Scientist: The target is a ketosteroid isomerase homolog from Alphaproteobacteria: MSDIAELEAAENARCNALMNNDVDGLAAMLADDLAHVHLNGNVDGKDAYLAGVRDRFRFLSVRRDNLQIRVIGDTAVMIGDLIQQTRTLETNTDFDIKAVTTQVWARQNGKWTLNTCHNALPA

The starting nanobody, numbered sequentially, is: EVQLVESGGGLVQAGDSLRLSCTASGRSVDYYIIAWFRQAPGKEREFVSVIIPLLGRTDYADSVRGRFSISADSAKNTVYLQMNSLKPEDTAVYYCAVNPTITGGDQSRPDFYDHWGQGTQVTVSS

Colleague: All structures and effects described here are computed predictions, and real binding may differ.

Scientist: What does Y31H+R57Y+I102Y+T103D do to the binder?

Colleague: In CDR1, Tyr31 rests against the target's Thr88, Thr93 and Phe95, while Arg57 in CDR2 grazes its Leu39 and Leu121. In CDR3, Ile102 makes backbone-to-backbone hydrogen bonds with target Asp96 and Lys98, and Thr103 bonds to the Lys98 backbone. The variant is predicted to destabilize the complex severely. No reliable pose emerges, and no single mutation can be blamed.

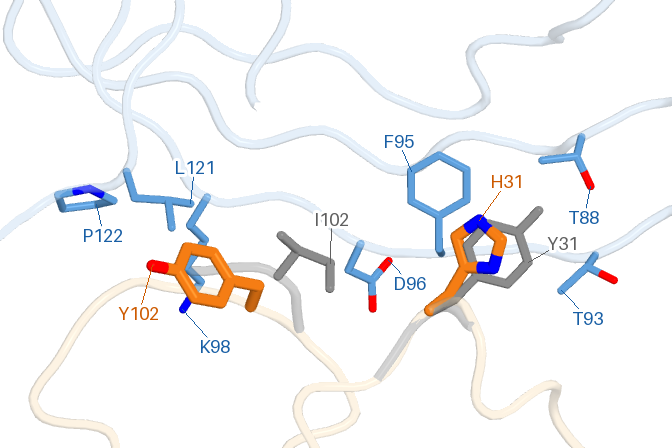
I102Y and Y31H overlaid on the earlier pose near target Phe95, Asp96 and Lys98, with old side chains gray, new ones orange and target residues blue. These views use one predicted model apiece and draw its polar contacts as dashes; the description keeps to bonds found in a majority of the models.

Scientist: And P100I+T101Y, both in CDR3?

Colleague: Pro100 brushes target Asp96, and Thr101 lies against Asp96, Ile97 and Lys98. Strong destabilization is predicted, with no dependable placement. Losing the rigid proline might loosen the loop, though the tyrosine could also be responsible.

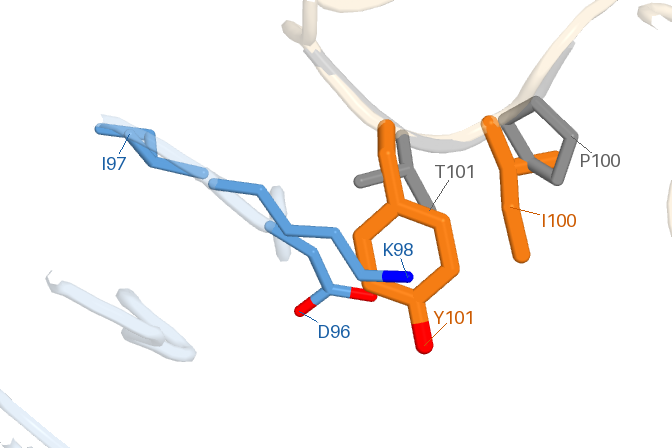
T101Y and P100I beside target Asp96, Ile97 and Lys98.

Scientist: What about R57S alone?

Colleague: That removes the arginine skimming target Leu39 and Leu121. Predicted stability is essentially unchanged. Serine makes no lasting contact, so the arginine probably contributes little. The starting design remains the current lead.

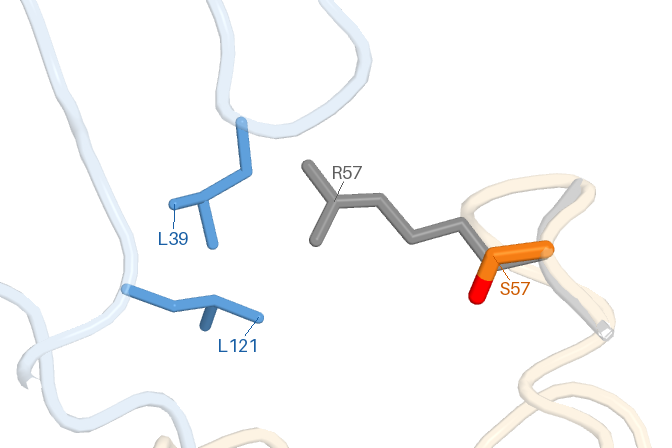
R57S with target Leu39 and Leu121.

Scientist: How does I102Q+T103Q fare?

Colleague: The original pair hydrogen-bonds to the target's backbone at Asp96 and Lys98. Two glutamines are predicted to destabilize the complex greatly, leaving the pose uncertain. Isoleucine and threonine branch near the backbone and favor extended conformations, so they may hold this stretch in shape for pairing.

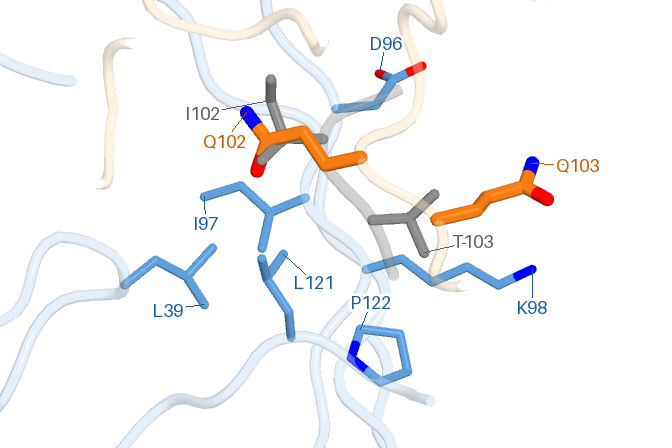
I102Q and T103Q near target Asp96, Ile97 and Lys98.

Scientist: What happens with R27N+Y31I+T101Y+T103I?

Colleague: Arg27 in CDR1 hydrogen-bonds to the backbone of target Asp94, Tyr31 covers Thr88, Thr93 and Phe95, and the two threonines engage Asp96 through Lys98. The prediction is a far less stable complex. With no trustworthy pose, the contacts cannot say which loss matters.

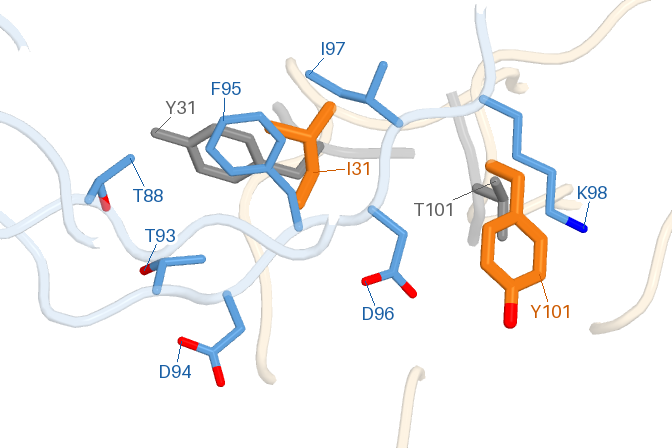
Y31I and T101Y along target Thr93 through Lys98.

Scientist: And R57E+T101W?

Colleague: Arg57 only skims the target, while Thr101 sits on its Asp96, Ile97 and Lys98. This pair is predicted to stabilize the complex greatly and becomes the current lead. Trp101 keeps those contacts and reaches target Ile83 and Gln85. Binder Thr103 now leans on Lys98, and Arg27 trades its Asp94 backbone bond for a salt bridge to that residue. Glu57 has no persistent contact, so the broad tryptophan ring is the likelier contributor, though this variant does not isolate it.

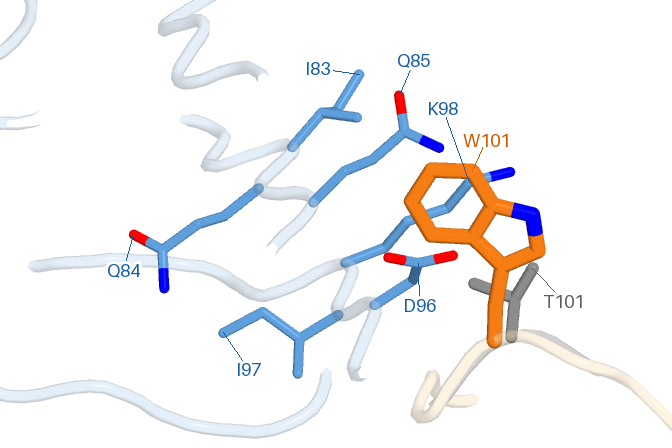
T101W with target Ile83, Gln85 and Asp96 through Lys98.

Scientist: What does Y31A do on top of that?

Colleague: It removes the ring lying against target Thr88, Thr93 and Phe95. The mutation is predicted to stabilize the complex and joins the current lead. Ala31 retains only Phe95. Binder Arg27 returns from the Asp94 salt bridge to the backbone bond, and Trp101 loses target Gln85. Perhaps a small side chain lets CDR1 settle more comfortably, despite covering less surface.

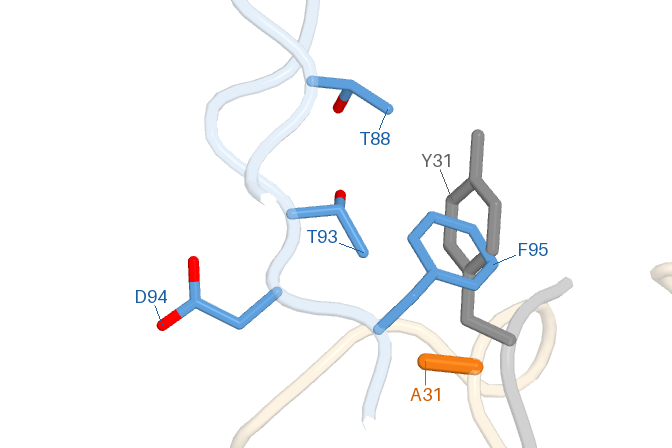
Y31A near target Thr88, Thr93 and Phe95.

Scientist: Then how about A31F+W101T?

Colleague: Ala31 touches target Phe95, and Trp101 spans Ile83, Asp96, Ile97 and Lys98. Replacing both is predicted to destabilize the complex considerably. Phe31 recovers Thr88 and Thr93, but Thr101 holds only Asp96 and Lys98, and binder Thr103 stops leaning on Lys98. Both mutations roughly reverse earlier gains, so either could contribute.

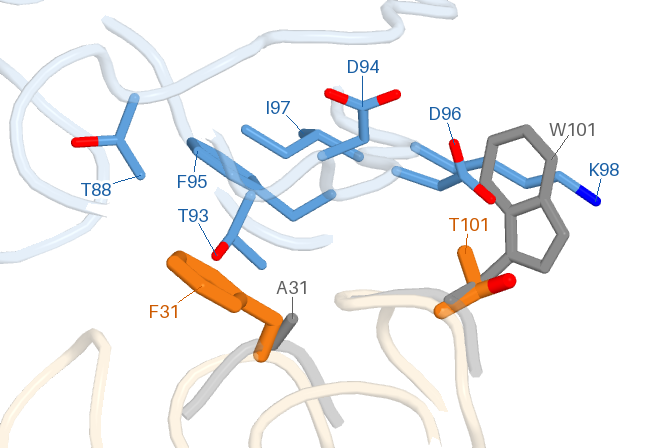
W101T and A31F along target Thr93 through Lys98.

Scientist: And A31K?

Colleague: Here the methyl group against target Phe95 gives way to lysine. A large destabilization is predicted, without a credible pose. A long, charged side chain probably fits poorly beside that aromatic ring.

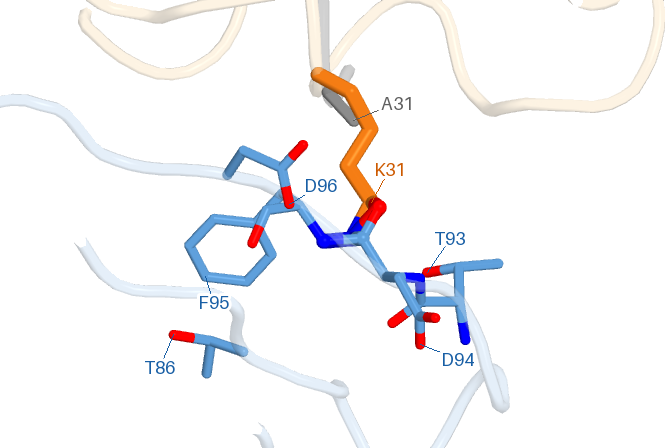
A31K near target Thr93, Asp94 and Phe95.

Scientist: What comes of D30S+T103H?

Colleague: Asp30 in CDR1 just reaches target Phe95, and Thr103 rests on Lys98. The modelled complex is sharply destabilized, with no well-defined arrangement. Histidine may be too bulky beside the paired backbones, but the serine's effect cannot be separated.

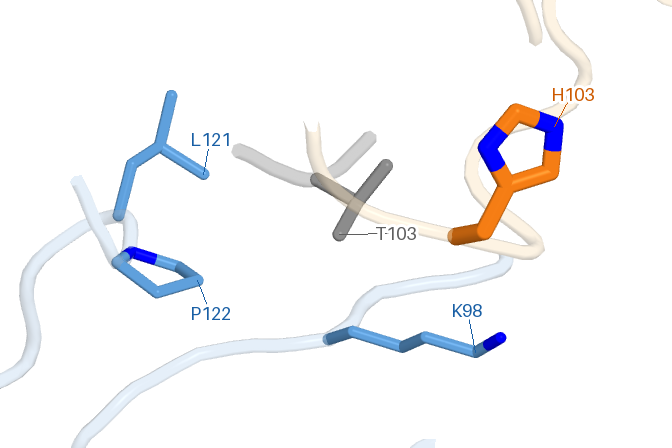
T103H overlaid on the earlier pose near target Lys98, Leu121 and Pro122.

Scientist: What if the only mutation is W101I?

Colleague: The tryptophan covers target Ile83 and Asp96 through Lys98. Isoleucine is predicted to destabilize the complex heavily. The binder shifts, Ile101 merely grazes target Leu121, and binder Thr103 loses its packing against Lys98. In this design, the large ring seems to anchor the pose.

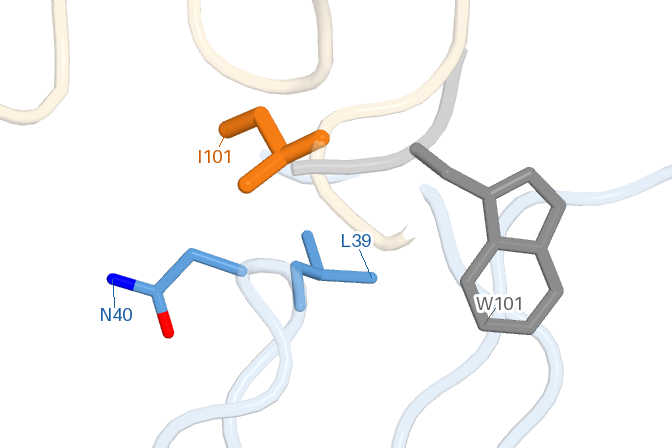
W101I near target Leu39 and Asn40, with the old binder overlaid on the new pose.

Scientist: And R27T+L55F?

Colleague: Arg27 contacts target Asp94, including a backbone hydrogen bond, and forms a salt bridge with Asp96. Leu55 in CDR2 nestles against target Leu39, Asn40 and Leu121. Together the mutations are expected to destabilize the complex badly, and the pose becomes unreliable. Lost charge pairing or crowding by phenylalanine could be the cause.

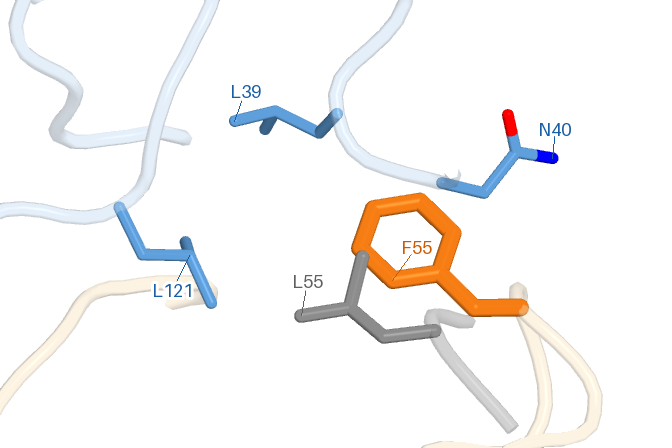
L55F with target Leu39, Asn40 and Leu121.

Scientist: What does I102L do?

Colleague: Ile102 pairs its backbone with target Asp96 and Lys98. Swapping in its isomer is predicted to destabilize the complex substantially. Yet Leu102 keeps both bonds and adds packing on target Ile97. Binder Trp101 regains Gln85, while Arg27 loses its Asp94 backbone bond. These contacts do not readily explain so large a drop, though isoleucine's exact shape may matter.

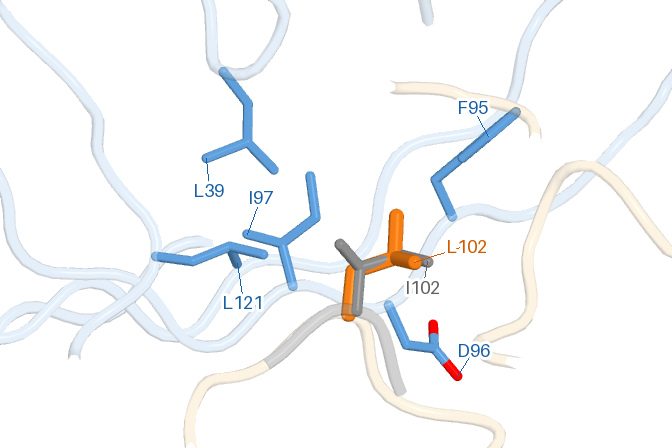
I102L near target Phe95, Asp96 and Ile97.

Scientist: How about S28N+Y32L+W101I+Q107Y?

Colleague: Ser28 in CDR1 brushes target Thr93, Tyr32 and Gln107 have no stable contacts, and Trp101 covers Ile83 and Asp96 through Lys98. The combination is predicted to stabilize the complex, making it the current lead. Asn28 rests on and hydrogen-bonds to Thr93, and Ile101 sits on Asp96 and Lys98. Leu32 makes no steady contact, while Tyr107 grazes target Leu121. Binder Thr103 regains its bond to the Lys98 backbone, but Arg27 lets go of Asp94 and Asp96. Since W101I alone does poorly, the other mutations apparently compensate. Asparagine's longer polar reach is one plausible reason, but it is not isolated.

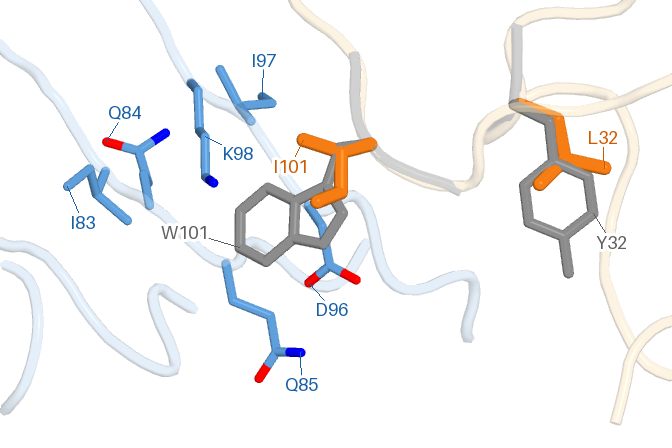
W101I and Y32L, with target Ile83, Gln85 and Asp96 through Lys98.

Scientist: And N28D+D30S+A31Y+I102V?

Colleague: Asn28 bonds to target Thr93, Asp30 and Ala31 meet Phe95, and Ile102 pairs with Asp96 and Lys98. Predictions show marked destabilization. Asp28 only brushes Thr93, Ser30 loses contact, Tyr31 lies on Thr88 and Phe95, and Val102 keeps the backbone bonds. Aspartate lacks asparagine's side-chain hydrogen-bond donor, which may matter, as may the renewed bulk at 31.

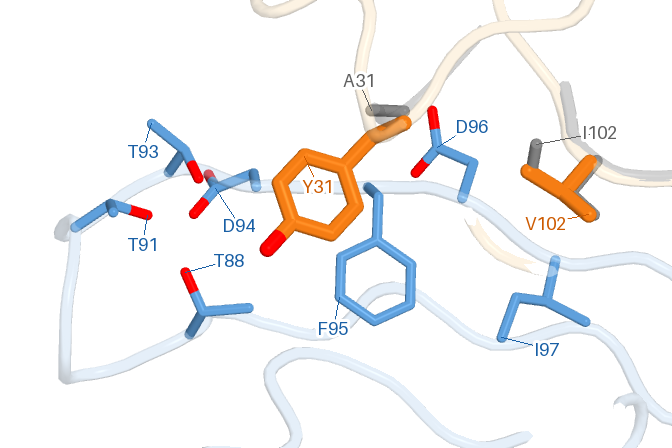
I102V and A31Y near target Thr88, Phe95 and Asp96.

Scientist: Which design is best overall?

Colleague: The one carrying S28N+Y31A+Y32L+R57E+T101I+Q107Y. It is predicted to stabilize the complex greatly relative to the start, with a confidently modelled interface.

Its sequence is: EVQLVESGGGLVQAGDSLRLSCTASGRNVDALIIAWFRQAPGKEREFVSVIIPLLGETDYADSVRGRFSISADSAKNTVYLQMNSLKPEDTAVYYCAVNPIITGGDYSRPDFYDHWGQGTQVTVSS

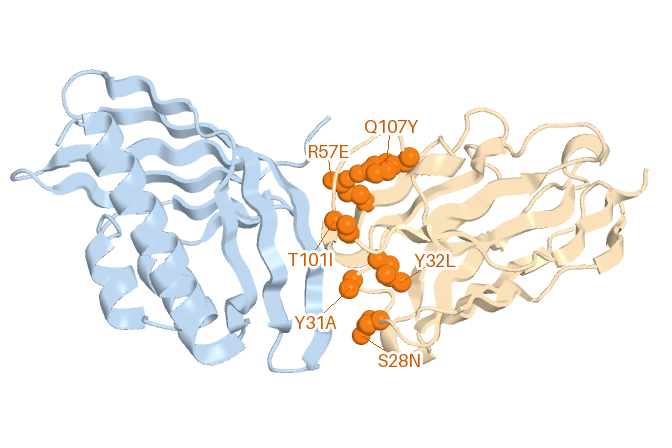
The final complex, with the target pale blue, the binder pale orange and side chains that differ from the start as orange spheres.

Scientist: So what does this target want from a binder?

Colleague: The predictions favor a CDR3 that pairs backbones with the target strand at Asp96 and Lys98, through binder Ile102 and Thr103. Every variant altering either fares much worse, although only I102L is isolated. Binder position 101 favors a hydrophobic side chain over that strand, either tryptophan or, with accompanying mutations, isoleucine.

In CDR1, the predictions favor a small alanine at 31 against target Phe95, and the best design has a neutral, hydrogen-bonding asparagine at 28 for Thr93. In CDR2, Leu54 covers Phe95 and Leu55 meets Leu39, Asn40 and Leu121, though neither is changed alone. Binder position 57 appears tolerant.

They argue against lysine or a large ring at binder position 31, against assuming a conservative swap at 102 is harmless, and against treating extra contacts as proof of improvement.